An aspartate on a surface loop is the landmark of this site, ringed by arginines and aromatic side chains from the starting binder. It belongs to the target, a hydrolase from Edaphobacter acidisoli, possibly shown here as just one domain. However plausible they look, all the structures and binding effects below are computed, not measured.

Target sequence: MTRPIDLRRTAHLCIDLQNGFVEKGAPVEVPAARDIIPTVNAISTAIRKSEAINIFVQFTLGSPDVQSWSNWFARMPESQRPQQERFLERGSHYHQLWPDLAVMPADLKVEKSRFSAFIPGASDLNELLKRRGLNTLIITGTLTNVCCESTARDAMQMNYRVIFIEDATAARTPAEHNAAIANMRSTFGEVLTAKHLIANLHAS

Starting minibinder, 74 residues: GRRSPAEEMRRRAERNMSPELRQAFMEYMEVMFGDLDTPEARQEFEFLMRRFEERGNDEEYFLEYFARFREDFS

In silico complex, binder last:
Amino acid sequence: MTRPIDLRRTAHLCIDLQNGFVEKGAPVEVPAARDIIPTVNAISTAIRKSEAINIFVQFTLGSPDVQSWSNWFARMPESQRPQQERFLERGSHYHQLWPDLAVMPADLKVEKSRFSAFIPGASDLNELLKRRGLNTLIITGTLTNVCCESTARDAMQMNYRVIFIEDATAARTPAEHNAAIANMRSTFGEVLTAKHLIANLHAS
Amino acid sequence: GRRSPAEEMRRRAERNMSPELRQAFMEYMEVMFGDLDTPEARQEFEFLMRRFEERGNDEEYFLEYFARFREDFS
Repeated sequence: MTRPIDLRRTAHLCIDLQNGFVEKGAPVEVPAARDIIPTVNAISTAIRKSEAINIFVQFTLGSPDVQSWSNWFARMPESQRPQQERFLERGSHYHQLWPDLAVMPADLKVEKSRFSAFIPGASDLNELLKRRGLNTLIITGTLTNVCCESTARDAMQMNYRVIFIEDATAARTPAEHNAAIANMRSTFGEVLTAKHLIANLHAS
Repeated sequence: GRRSPAEEMRRRAERNMSPELRQAFMEYMEVMFGDLDTPEARQEFEFLMRRFEERGNDEEYFLEYFARFREDFS
């Protein structure tokens, strides 16, 4: 990476590290998600020491989304739909952020109701970013190839600088993870390890 | 005598953790913060101590947690 990070204009987006994706046996368990928690915490801790901010994003689905996103739910077998419609409701166990994820009082939280946090009507994220003058996004969380990649690709096209952290994102399989990283590296952003990111935060 | 924040953190870890875990934990804190006399270092220390207690003093989990850090940042 050859361009310094302007920390005063930077947010770390920690995407969907919720019980529903991290917990063993959860409805959309990503086994590798438990493995990245210490690495994500190292990033958020370093961000908190800097002028940049942490924004923890929670995937949140409710009754309105069953109707407005009916094509997604229609892909599911009928036996699975009741669980899939409800497990990420605000206040549910699976909606809560993973207990070992380090979230501090100064950190911000944002909800989204689609894979990308930039889909119109799905989140207040872009309004928050613009109001605070933020133009650079560091991406961690789950799933590498779904919410992380969708959000990152939209952000890049909206002219955000995107820094995607390959060892602080997780997908259901190594193949899916590696494919998403290849896409990000080729076109949509800068791909760093957590180590390289943190070294650049200290230099800034 | 007065103790520095770093000395106080070490004493709390010593009272609650094996020597191996205490050393790994304090190494993590010093690498991440350098200066442990900051609100950010205090917040991180308190978070990790609480998680340790809430996990039933699970030393194996936290040794692995800090080992992952050493691999990522050494």

That aspartate is D100, and the binder meets it with F47, R51 and R55 on helix 3 and Y61 on helix 4. Nearby, a helical stretch of the target from D35 to K49 receives binder helices 2 and 4, while the binder's F73 reaches target A194, K195 and I198. Each round mutates the current lead, and mutations are carried forward only when they improve on it.

## Round 1: position 32

Bearing M to H at position 32, the binder is predicted to bind less strongly. On helix 2, M32 lies against target A42 and T45, and its backbone hydrogen-bonds to K49. The histidine variant cannot be placed reliably, so lost methionine packing is only a possible cause.

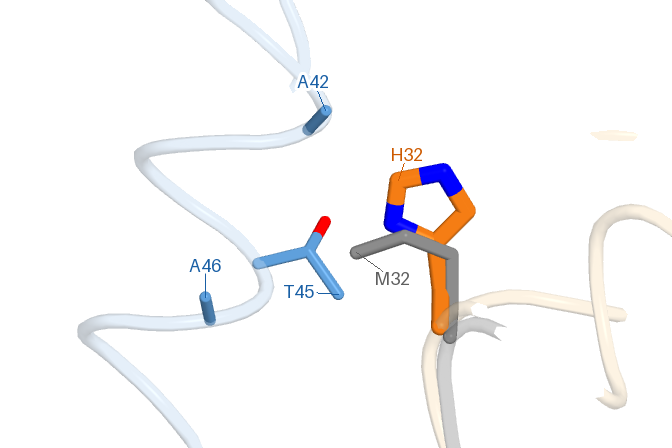
M to H at position 32, overlaid on the earlier pose, with the old side chain gray, the new one orange and target A42, T45 and A46 blue. Dashes in these pictures mark polar contacts in a single prediction; the text goes by what most predictions agree on, which may be fewer bonds.

## Round 2: position 68

As for R to K at position 68, the binder ends up with far better predicted binding and becomes the current lead. On helix 4, the arginine touches target D35 and P38 and hydrogen-bonds to the D35 backbone. Lysine keeps only the P38 packing, so the contacts do not explain the gain.

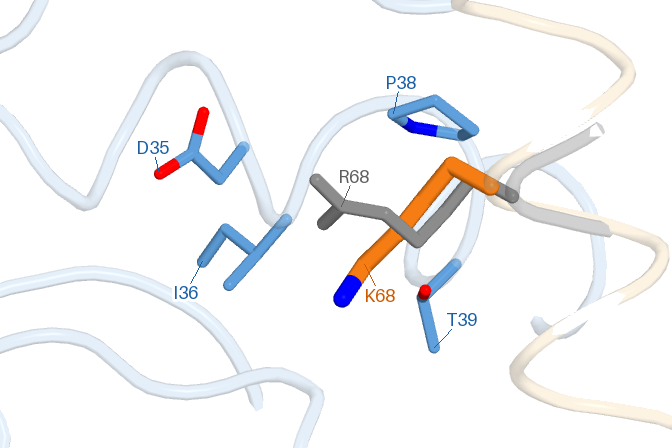
R to K at position 68, with target D35, I36, P38 and T39.

## Round 3: positions 33 and 68

Against the target, the form with F to W at position 33 and K to N at position 68 is predicted to perform far worse than the current lead. F33, on helix 2, normally rests on target T45 and K49, and K68 on P38. No dependable pose emerges; the larger ring, the shorter neutral asparagine or both could be responsible.

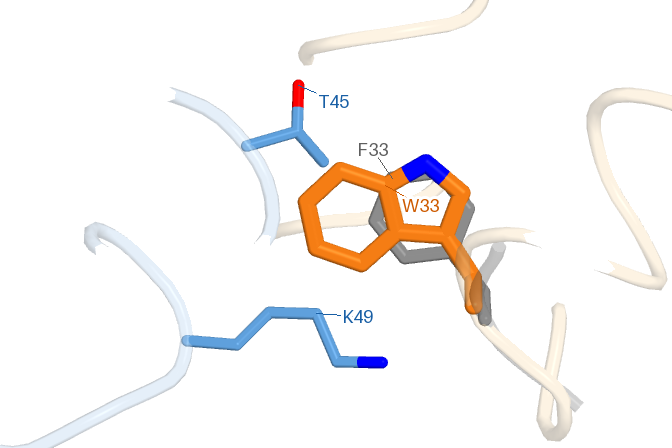
F to W at position 33, overlaid on the earlier pose beside target T45 and K49.

## Round 4: positions 33 and 72

With F to A at position 33 and D to Y at position 72, predicted binding strength is essentially unchanged, and neither mutation is kept. Alanine gives up target T45 and only grazes K49. On helix 4, tyrosine retains the hydrogen bond to target T39, removes a negative charge beside D167, and spreads over T39, A42, A194, K195 and I198. Gain and loss may cancel.

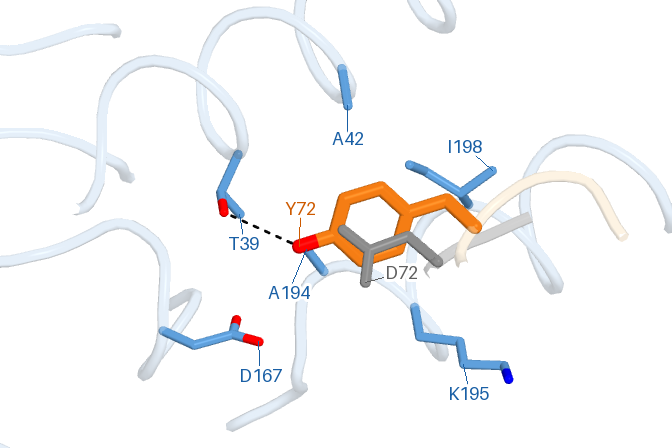
D to Y at position 72, with the old binder overlaid on the new pose, among target T39, A42, D167, A194, K195 and I198.

## Round 5: positions 65 and 68

As for Y to W at position 65 with K to L at position 68, modelled binding ends up far worse. Both original helix 4 residues sit against target P38, and Y65 hydrogen-bonds to N41. Losing the hydroxyl or the charge may matter, but there is no trustworthy pose to inspect.

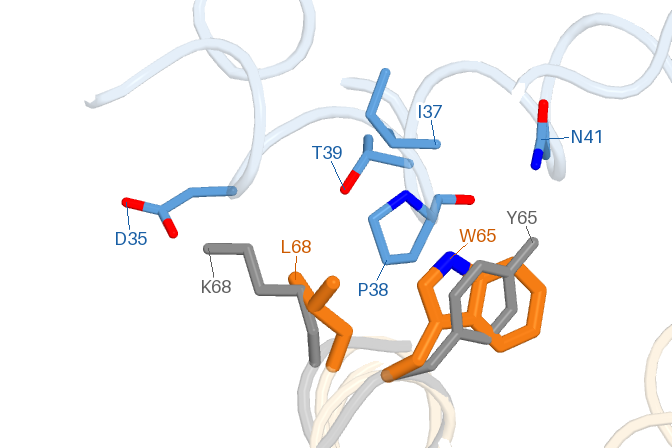
Y to W at position 65 and K to L at position 68, overlaid on the earlier pose near target D35, P38 and N41.

## Round 6: positions 47, 61 and 72

The form combining F to H at position 47, Y to H at position 61 and D to E at position 72 is computed to perform worse than the current lead. Both histidines hydrogen-bond to target D100, but H47 lacks the phenylalanine's packing on L101 and M104, and binder R55 loses its salt bridge to D100. Glutamate still puts negative charge beside target D167. A looser hold on the loop is a plausible cause.

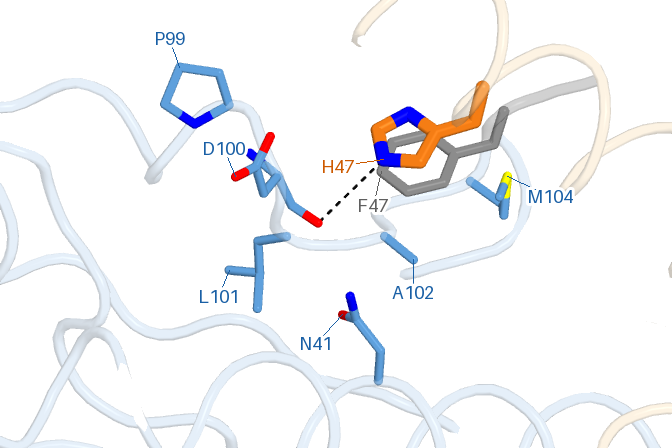
F to H at position 47, with target D100, L101, A102 and M104.

## Round 7: positions 42 and 72

Bearing R to E at position 42 and D to Q at position 72, the binder is expected to bind more strongly, and both mutations are kept. Binder position 42, on helix 3, has no lasting target contact either way. Glutamine preserves the hydrogen bond to target T39 and adds one to D167, where aspartate presented a like charge. Relieved repulsion is the likelier explanation, though the mutations are not tested separately.

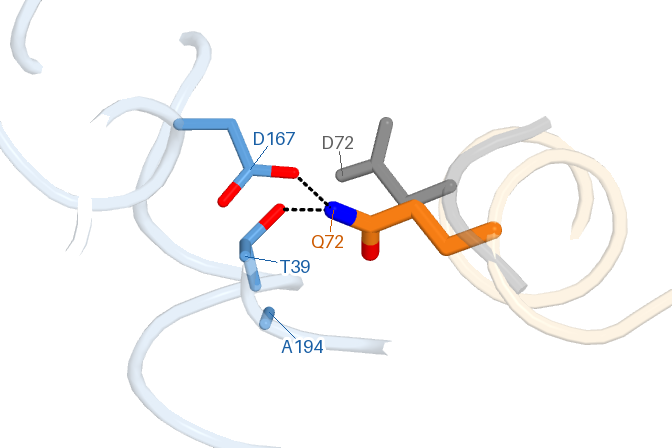
D to Q at position 72, with target T39, D167 and A194.

## Round 8: positions 32 and 51

As for M to L at position 32 with R to H at position 51, the binder ends up far worse in predicted binding, and its placement is uncertain. R51 normally forms a salt bridge with target D100 and hydrogen-bonds to the P99 backbone. A shorter, mostly neutral histidine probably cannot do both, and branched leucine may fit target A42 and T45 less well.

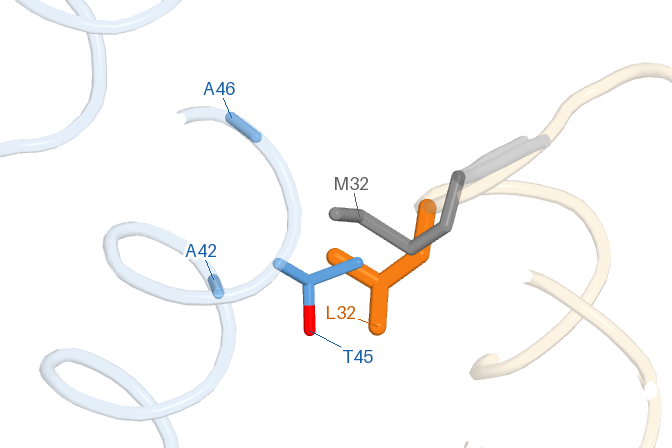
M to L at position 32, with target A42, T45 and A46.

## Round 9: positions 61 and 72

Against the target, the form with Y to R at position 61 and Q to T at position 72 is predicted to trail the current lead. Arginine trades the tyrosine's packing and hydrogen bond at target D100 for a salt bridge. Threonine still bonds to target T39 but no longer reaches D167. The new charge pair apparently does not cover the losses.

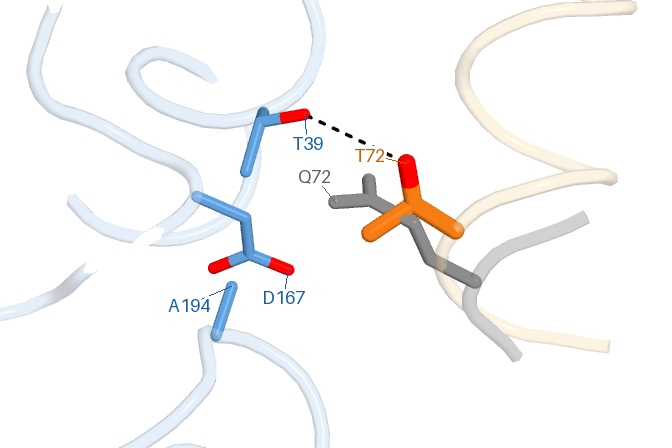
Q to T at position 72, with target T39, D167 and A194.

## Round 10: positions 47 and 51

Carrying F to Y at position 47 and R to M at position 51, the binder is modelled as binding far less strongly, with no convincing pose. Methionine cannot reproduce the salt bridge to target D100, and tyrosine adds a hydroxyl to a ring that lay against L101, A102 and M104. Either could hurt.

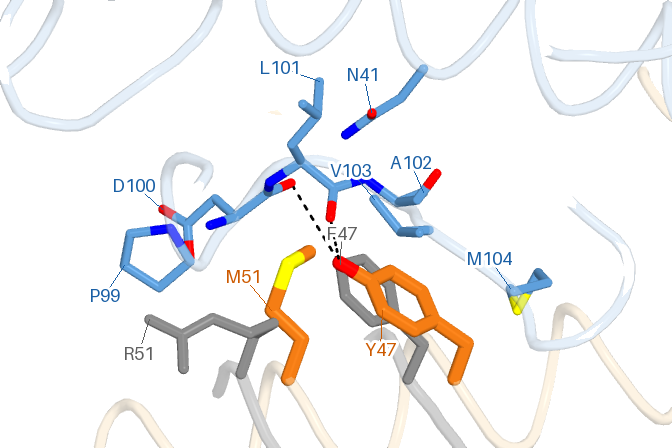
F to Y at position 47 and R to M at position 51, with target N41 and P99 through M104.

## Round 11: positions 43, 55 and 68

As for Q to S at position 43, R to F at position 55 and K to Y at position 68, computed binding ends up far worse. In the current lead, Q43 on helix 3 touches target M104, R55 pairs with D100, and K68 meets P38. The variant has no reliable placement, and the blame cannot be apportioned.

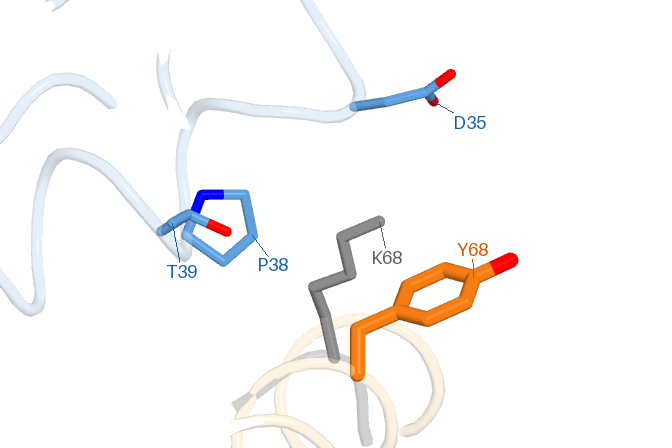
K to Y at position 68, overlaid on the earlier pose beside target D35, P38 and T39.

## Round 12: position 32

The form with M to A at position 32 is expected to perform worse than the current lead. Alanine keeps target A42 but loses T45, and its backbone hydrogen bond moves from K49 to H202. Among other rearrangements, binder Q72 loses its bond to target D167, so the cost may extend beyond local packing.

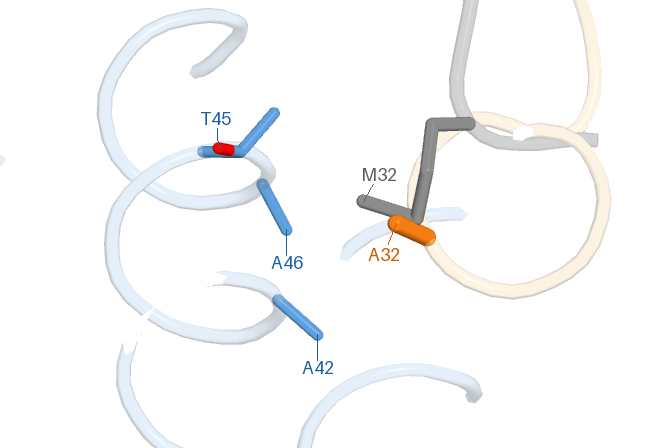
M to A at position 32, with target A42, T45 and A46.

## Round 13: positions 32 and 44

Bearing M to G at position 32 and E to F at position 44, the binder is predicted to bind more strongly and becomes the current lead. Glycine only brushes the target, while F44 on helix 3 exchanges the glutamate's hydrogen bond to target T45 for packing on N41 and A102. The pose shifts, bringing binder Y28 onto target P38 as K68 leaves it. Since trimming position 32 to alanine hurt, the benefit may come from the phenylalanine or from the pair allowing a new seating.

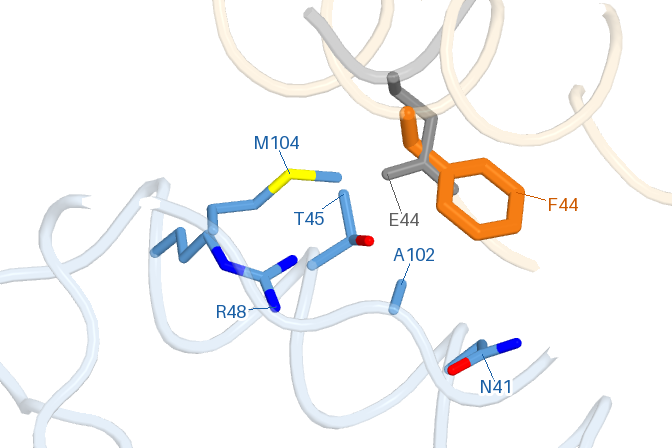
E to F at position 44, with target N41, T45, R48, A102 and M104.

## Round 14: positions 40 and 65

As for E to M at position 40 with Y to M at position 65, modelled binding ends up worse. Position 40, on helix 3, lies against target R48 and K49 either way. M65 keeps target P38 but lacks the tyrosine's hydrogen bond to N41, which makes it the likelier culprit.

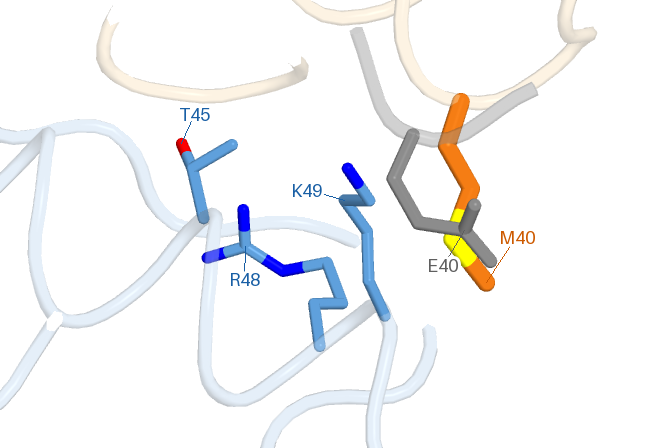
E to M at position 40, with target T45, R48 and K49.

## Round 15: positions 40, 43 and 72

Against the target, the form with E to Q at position 40, Q to E at position 43 and Q to R at position 72 is predicted to outperform the current lead, and replaces it. Position 40 stays on target R48 and K49, and position 43 on M104. Arginine drops the hydrogen bond to target T39 but bonds to the backbones of both D35 and D167, lying along those residues and T39. Its reach and positive charge plausibly suit this acidic spot, though its contribution is not isolated.

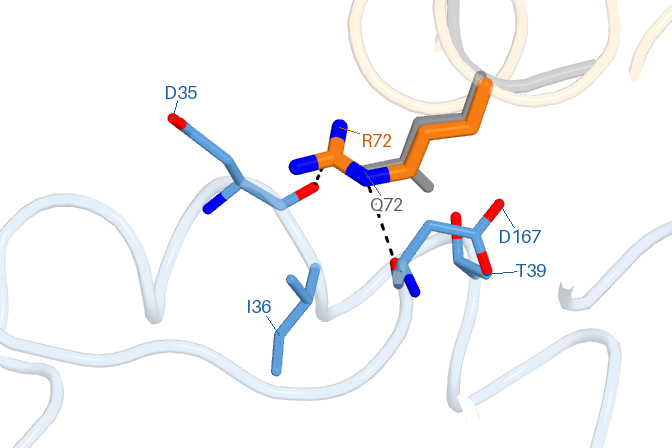
Q to R at position 72, with target D35, I36, T39 and D167.

## Round 16: position 47

With F to H at position 47 alone, the binder is expected to bind less strongly. Histidine gains a hydrogen bond to the target's D100 backbone and still touches A102 and M104, but loses L101, while binder Y61 stops packing against D100. This part of the loop seems to prefer a nonpolar ring.

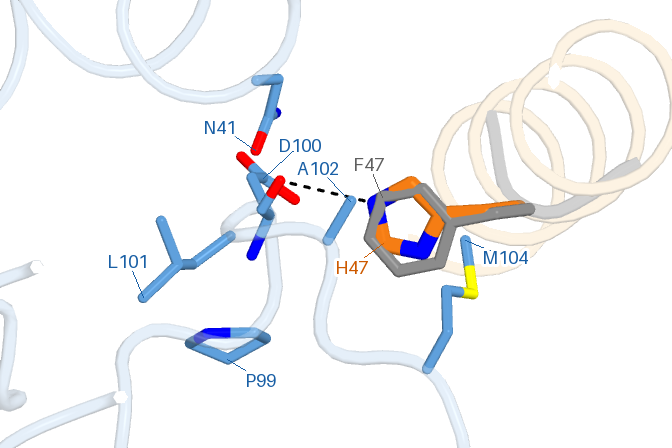
F to H at position 47, with target N41, D100, L101, A102 and M104.

## Round 17: positions 53 and 72

As for E to R at position 53 with R to A at position 72, predicted binding ends up far worse. Position 53, on helix 3, has no persistent target contact in either form. Alanine forfeits the backbone bonds to target D35 and D167 and merely skims A42, A194, K195 and I198. The pose shifts and binder Y28 leaves target P38. Losing R72 is the probable cause, although position 53 may contribute.

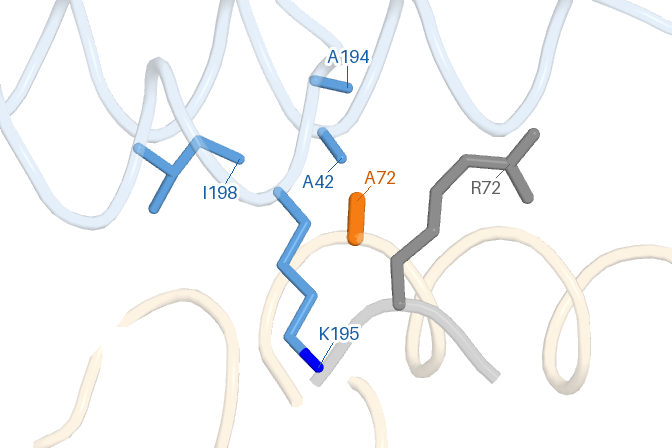
R to A at position 72, with the old binder overlaid on the new pose, near target A42, A194, K195 and I198.

## What the target wants

The best design comes from round 15, with a confidently modelled interface and far better predicted binding than the start. It carries G32, Q40, E42, E43, F44, K68 and R72.

Final sequence: GRRSPAEEMRRRAERNMSPELRQAFMEYMEVGFGDLDTPQAEEFFEFLMRRFEERGNDEEYFLEYFAKFRERFS

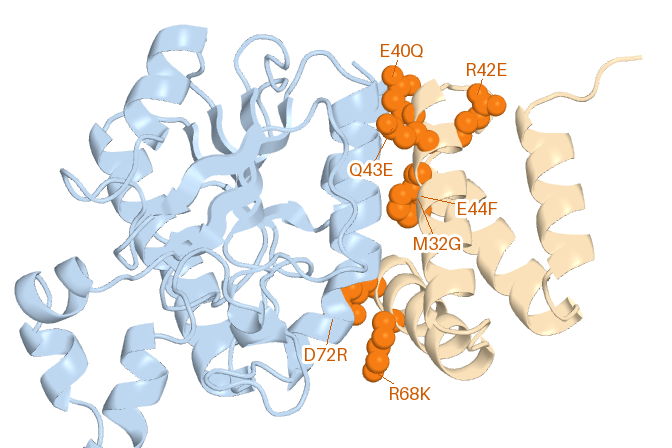
The final complex, with the target pale blue, the binder pale orange and side chains that differ from the start as orange spheres.

The predictions favor surrounding target D100 with the binder's R51, R55 and Y61, while a nonpolar F47 covers the adjoining loop and F44 spans target N41 and A102. Along the target's helical stretch they favor aromatic packing from F33, and tyrosines at 28 and 65 that both touch P38 and make hydrogen bonds. Binder F73 covers target A194, K195 and I198. Near the acidic D35 and D167, they favor lysine at 68, which pairs with D35 in the final model, and a long hydrogen-bond donor at 72, preferably arginine.

They disfavor histidine at 47 and histidine or alanine at 32, where glycine is supported only alongside F44. On the less direct evidence of combined mutations, they also argue against an acidic or short side chain at 72, and against replacing R51, R55, Y61, Y65 or K68.